Scientist: Which surface does this nanobody cover on the DUF3224 domain-containing protein from Pseudoteredinibacter isoporae?

The target is MALTINAQVQVQQWDEHEYMEGTNIHKQSQADIKQRYSGDLEGSSELRYLMSYPDETQAKFVGFEHVSGDWQGKPFGLVLEHHGEFKNGVASSQFEVLSASGAFAHHLGHGRFAAGKGGSFSFELELEER

The starting binder is QVQLVESGGGLAQAGGSLRLSCAASGRTISTLNTAWFRQPPGKEREFVAAGIPSDGKTYYADSVKGRFTISRDNAKNTVYLQMNSLKPEDTAVYYCAATDFNVPRIVFLYAYWGQGTQVTVSS

Folding the sequences together gives this model.
Amino acid sequence: MALTINAQVQVQQWDEHEYMEGTNIHKQSQADIKQRYSGDLEGSSELRYLMSYPDETQAKFVGFEHVSGDWQGKPFGLVLEHHGEFKNGVASSQFEVLSASGAFAHHLGHGRFAAGKGGSFSFELELEER
Amino acid sequence: QVQLVESGGGLAQAGGSLRLSCAASGRTISTLNTAWFRQPPGKEREFVAAGIPSDGKTYYADSVKGRFTISRDNAKNTVYLQMNSLKPEDTAVYYCAATDFNVPRIVFLYAYWGQGTQVTVSS
């Protein structure tokens, strides 16, 4: 049985540092990020992205997000693997559920986000019983 | 709320200089990450420079590194962009932006924006 989860996400902290300077490669950075979830999920997450900037208008990023909170009053945990980009003024990601606990312990899933303004974005997660 | 107003744009010759100013009001800039972005004609808005007070570092796009300098005057609540050795490719609308996040380059994380000031560099 498929379960669709919709939430709003607000970046609470974004701490990004370049780590490869003075080389003949694109800019590389890491970002440590904290987020608040509301909607179907009520909770928070911590994530780390590795960022690559092919030019000054776009980025590609990958990373892992650890989400914890409550769904319908039941605690849950998720580890998400993100693959995303910033392009054409839009940040977006597709992600897979690498592990799940609590309310979602017997589920597999994937999802996506698309960024809004000011670090706010929509979050959509599809879960299926395994 | 933070209001940002750019000034100092205009016409310049290649090899010349301009200094852009961004006056902030509503909050002090001492705790804000501030940046300059630009939008060349017919192109997407791109990162130019950022100043991050929490780590004391400045960040630059490769195309402007060594030519442009971002700075701030906290007493005047103003951010500056000194643009030297100007090239026709620097022609763009320049925007001042600010955010509470430690983010040098990601435009959608900047919450506060100025109206923009035109810089035109002729050959």

Colleague: It covers several strands and their neighbouring loops, a mix of aromatic and charged residues, mainly with CDR3. Every structure and outcome here is computed, and none is measured. Numbering runs sequentially along each chain, without an antibody scheme.

Scientist: In the binder's CDR3, F101 lies against target V11, Q12, Q13 and W14. Would the replacement F101->V be a predicted step backward?

Colleague: Yes, predicted binding worsens, and the variant has no reliable placement. Valine is probably too short to cover that stretch of strand.

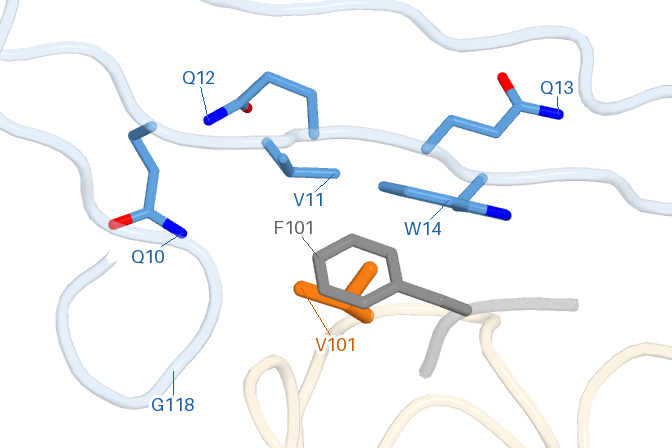
F101->V beside target V11 to W14, with the old side chain gray, the new one orange and target residues blue. Only one of the repeated predictions is pictured each time, with dashes for its possible hydrogen bonds; the discussion ignores those that don't recur across predictions.

Scientist: Y59, in CDR2, rests on target E18. Does Y59->R improve predicted affinity?

Colleague: No, it holds steady, so we keep tyrosine. Arginine hydrogen-bonds to the backbone of target E16 instead, perhaps an even trade.

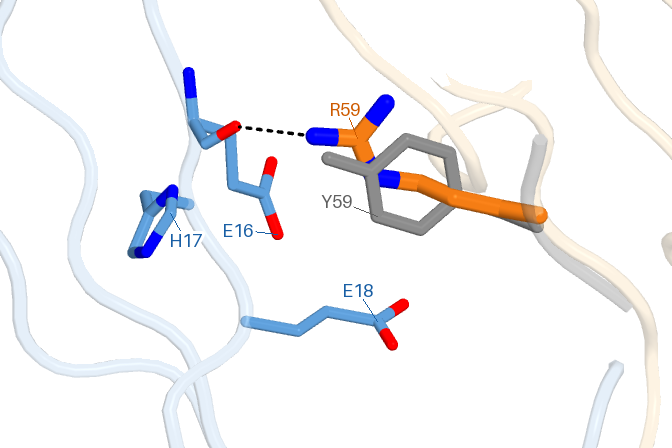
Y59->R near target E16, H17 and E18.

Scientist: L109, in CDR3, touches target W14. Does L109->R push predicted affinity up or down?

Colleague: Down, with no dependable pose. A long, charged side chain likely suits this hydrophobic spot poorly.

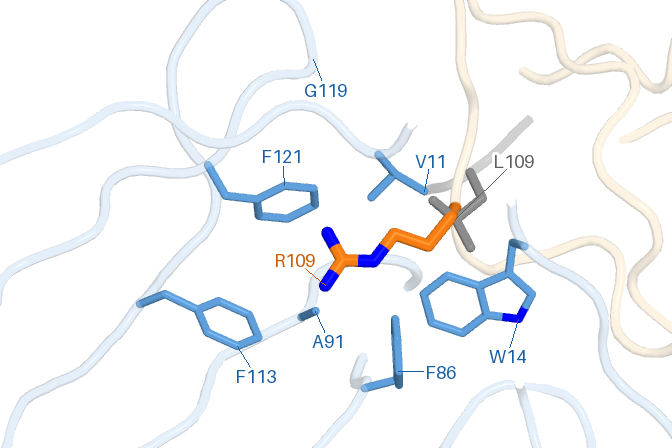
L109->R near target V11, W14 and F121.

Scientist: V107, in CDR3, packs against target F86. How does the V107->S variant compare with the running best?

Colleague: It is predicted to outperform it, and becomes the running best. Serine only grazes F86, while framework E44 gains contact with target T57. A small, polar residue may let the loop settle more comfortably.

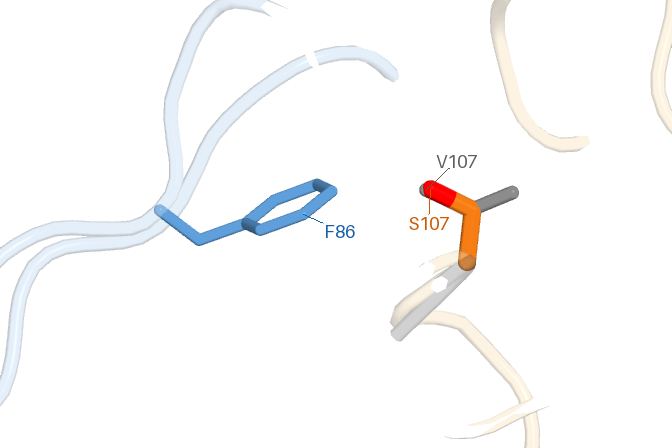
V107->S beside target F86.

Scientist: With S107 in place, F101 still covers target V11 to W14. Would F101->V be a step backward now?

Colleague: Yes, predicted binding worsens sharply. Valine merely brushes V11, Q12 and W14, which suggests that the ring's broad surface matters.

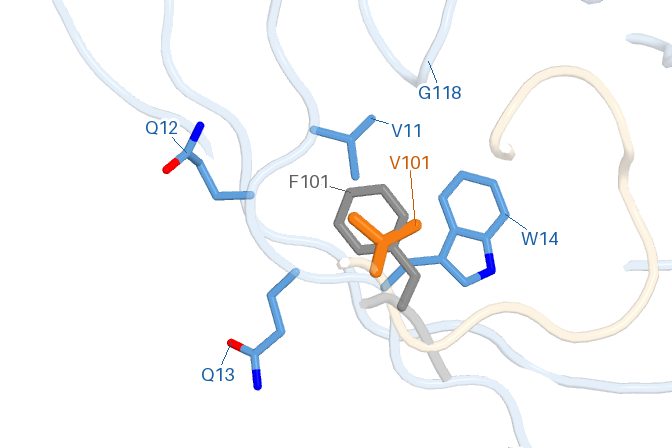
F101->V beside target V11, Q12, Q13 and W14.

Scientist: S107 hardly reaches target F86. Does S107->L improve affinity?

Colleague: No, predicted affinity drops. Leucine packs against F86, but binder F101 loses target Q12, and binder F108 loses a backbone hydrogen bond to target G119. Bulk here seems to disturb the rest of the loop.

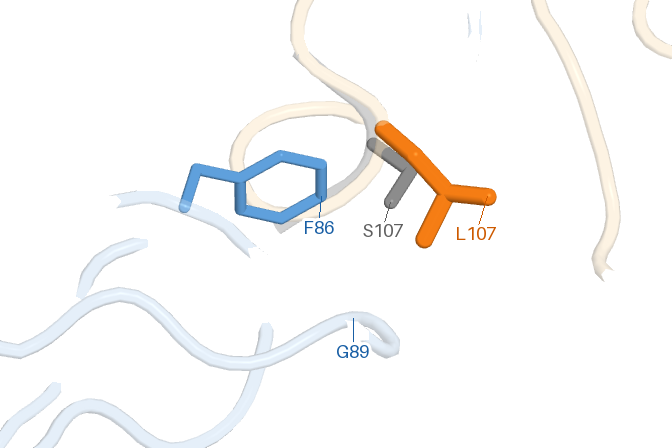
S107->L near target F86 and G89.

Scientist: F108, in CDR3, contacts target F86, A91, A115 and G119, with backbone hydrogen bonds to G118 and G119. Does F108->I push affinity up or down?

Colleague: Neither, the prediction suggests, so phenylalanine stays. Isoleucine keeps F86, A115 and the G118 bond and adds G116, though it gives up A91 and G119. Another sizeable hydrophobic residue can apparently serve here.

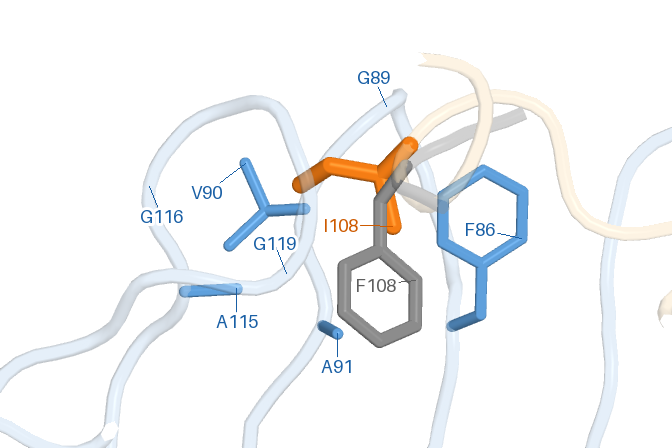
F108->I among target F86, A91, A115, G116 and G119.

Scientist: V103, in CDR3, sits against target W14. How does the V103->N variant compare with the running best?

Colleague: It falls short in predicted affinity. Asparagine leaves W14 and just skims target E16, while binder Y59 loses target E18. A polar amide is probably a poor partner for the tryptophan ring here.

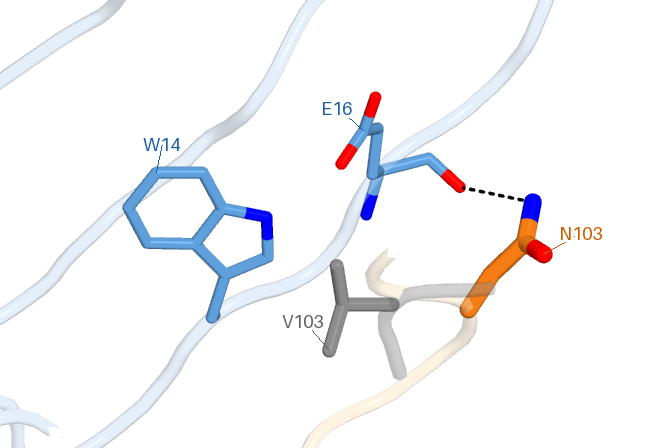
V103->N near target W14 and E16.

Scientist: Y110, in CDR3, makes only glancing contact with target G118. Would Y110->L be a step backward?

Colleague: Yes, a large one in the prediction, leaving no trustworthy pose. So faint a contact doesn't explain that. The tyrosine may support the shape of CDR3.

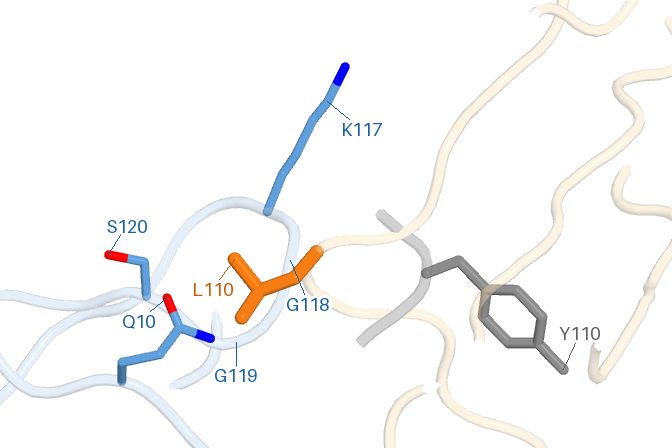
Y110->L, laid onto the earlier design's pose, near target K117, G118 and G119.

Scientist: N102, in CDR3, forms backbone hydrogen bonds with target W14 and E16, and also hydrogen-bonds to D15. Does N102->K improve affinity?

Colleague: Yes, predicted affinity improves, and this becomes the running best. Lysine keeps the backbone pairing, forms a salt bridge with D15 and hydrogen-bonds to target H17. Positive charge likely suits this acidic strand, even though binder F108 loses its bond to target G119 and binder L109 loses target V11.

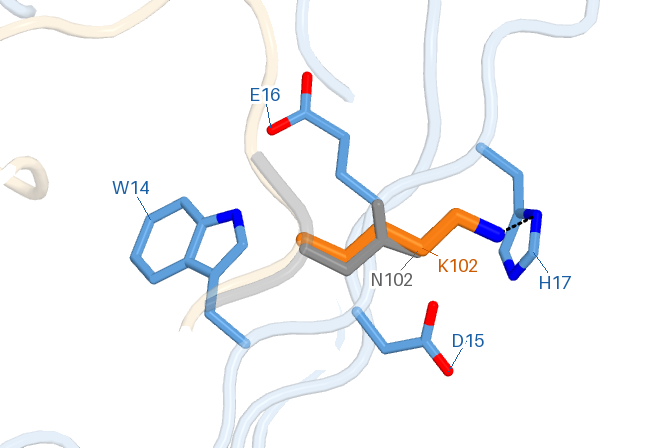
N102->K along target W14, D15, E16 and H17.

Scientist: R105, in CDR3, forms salt bridges with target E18 and E56, and lies against Y53 and the like-charged K27. Does R105->H push affinity up or down?

Colleague: Far down, by prediction. Histidine still touches Y53 and hydrogen-bonds to K27, but both salt bridges vanish, as does the one from binder D62 to target K27. Shorter and mostly neutral, it presumably cannot link the two glutamates.

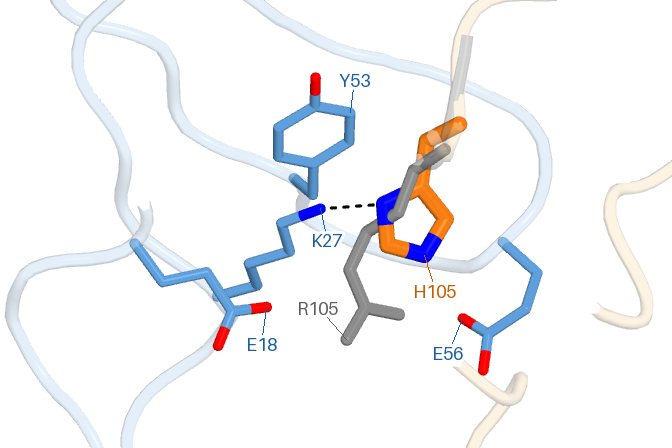
R105->H among target E18, K27, Y53 and E56.

Scientist: I106, in CDR3, nestles against target Y53 and F86. How does the I106->Y variant compare with the running best?

Colleague: It is predicted to fall far short, and no convincing pose emerges. The space by those rings may be too tight for tyrosine and its hydroxyl.

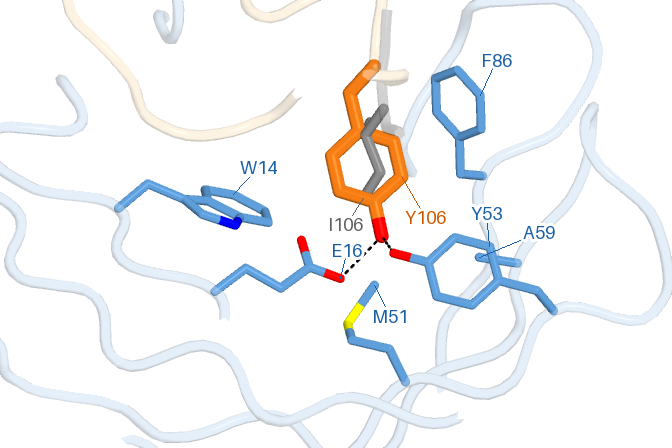
I106->Y near target W14, M51, Y53 and F86.

Scientist: Binder L109 still leans on target W14. Would L109->T be a step backward?

Colleague: Yes, predicted binding worsens greatly. Threonine touches target V11 and W14, but the binder shifts, and framework E46 and F47 give up their contacts with target E56. Leucine's longer nonpolar side chain may help hold the orientation.

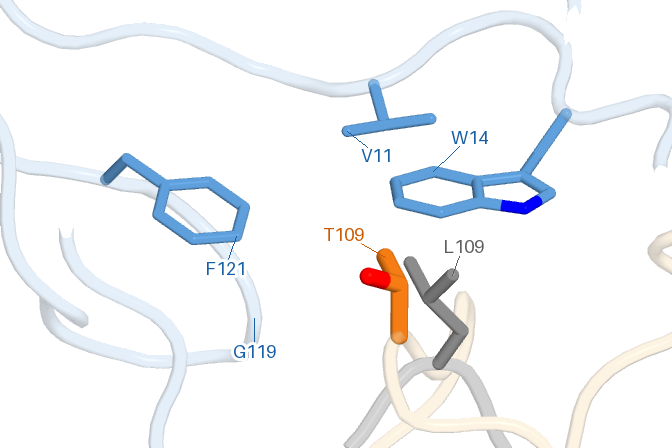
L109->T near target V11, W14 and F121.

Scientist: Binder K102 pairs with the backbone of target W14 and E16, and bonds to D15 and H17. Does K102->W improve affinity?

Colleague: No, predicted affinity drops steeply. Tryptophan rests on W14 and E16, but the backbone pairing, the salt bridge and the H17 bond all go. Its bulk probably pries the loop off the strand.

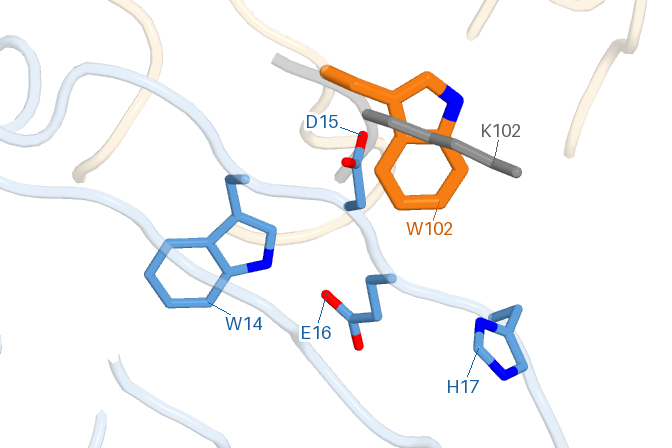
K102->W along target W14, D15, E16 and H17.

Scientist: Binder Y59 still touches target E18. With S107 and K102 present, does Y59->R push affinity up or down?

Colleague: Down, in this prediction. Arginine forms a salt bridge with E18 and bonds to the backbone of target E16, but binder K102 loses its backbone bond to E16, and binder I106 loses target Y53. Arginine was neutral earlier, so its cost may depend on the surrounding CDR3 residues.

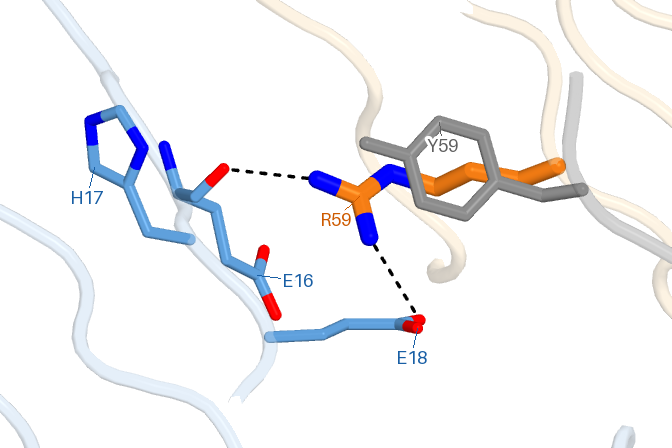
Y59->R beside target E16, H17 and E18.

Scientist: Binder V103 remains against target W14. How does the V103->A variant compare with the running best?

Colleague: It comes out ahead in predicted affinity and is carried forward. Alanine keeps W14, binder K102 makes additional contact with target E16, and K57 in CDR2 gains a salt bridge with target E21. A smaller residue that is still nonpolar may allow a closer approach.

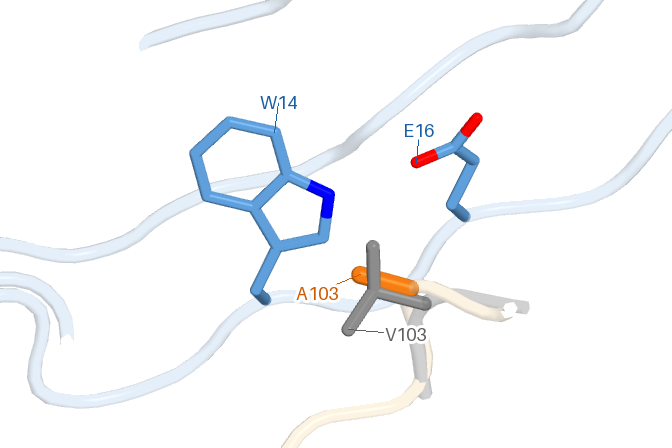
V103->A near target W14 and E16.

Scientist: Binder R105 still bridges target E18 and E56, alongside K27 and Y53. Would R105->P be a step backward?

Colleague: Yes, predicted binding is much weaker. Proline makes no lasting contact, and framework E46 and F47 lose contacts with target E56. As with histidine, the missing charge and reach are likely causes, and proline also constrains the backbone.

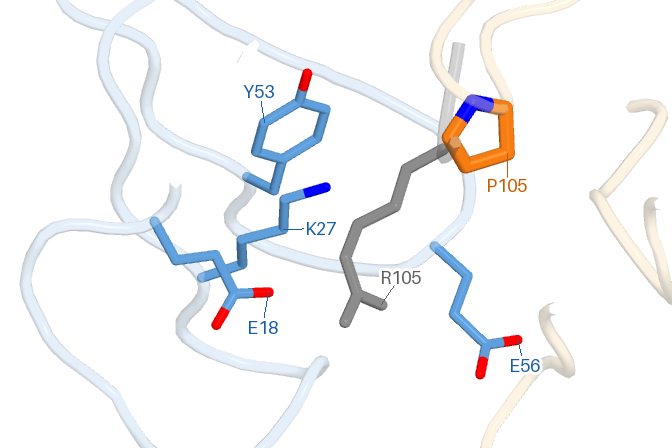
R105->P among target E18, K27, Y53 and E56.

Scientist: Binder L109 packs against target W14 here too. Does L109->Y improve affinity?

Colleague: No, predicted affinity falls a long way. Tyrosine touches target W14 and G119, but binder F101 loses target Q13, and framework E44 loses target N88. Taken with arginine and threonine, this suggests the site needs both leucine's size and its nonpolar character.

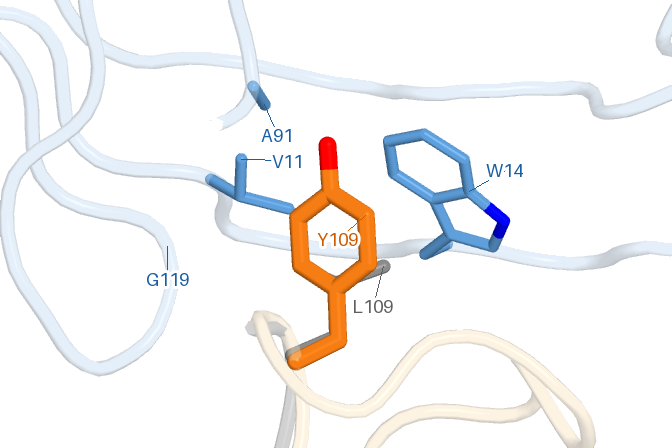
L109->Y near target V11, W14, A91 and G119.

Scientist: Which design is best overall?

Colleague: The one carrying V107->S, N102->K and V103->A. It is predicted to bind far better than the start, with a well-defined modelled interface.

Its sequence is QVQLVESGGGLAQAGGSLRLSCAASGRTISTLNTAWFRQPPGKEREFVAAGIPSDGKTYYADSVKGRFTISRDNAKNTVYLQMNSLKPEDTAVYYCAATDFKAPRISFLYAYWGQGTQVTVSS

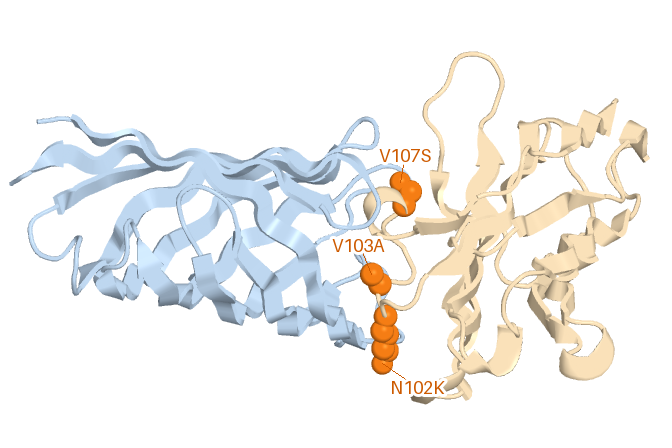
The whole final complex, with the target pale blue, the binder pale orange and side chains that differ from the start as orange spheres.

Scientist: What does this target want from a binder?

Colleague: The predictions favor nonpolar cover around target W14 and F86: a broad ring at binder 101, isoleucine at 106, phenylalanine or isoleucine at 108, and leucine at 109. For the acidic residues, they favor arginine at binder 105, reaching target E18 and E56, and lysine at 102. That lysine's backbone pairing with the target strand persists in the final model, although its salt bridge with D15 does not.

They also favor small residues within CDR3, alanine at 103 and serine at 107, and keeping the binder's tyrosines at 59 and 110. They argue against extra bulk at 102, 106 and 107, shrinking 101, a polar amide at 103, losing the charge at 105, and polar side chains at 109. A new contact may be worth little if it unsettles those around it.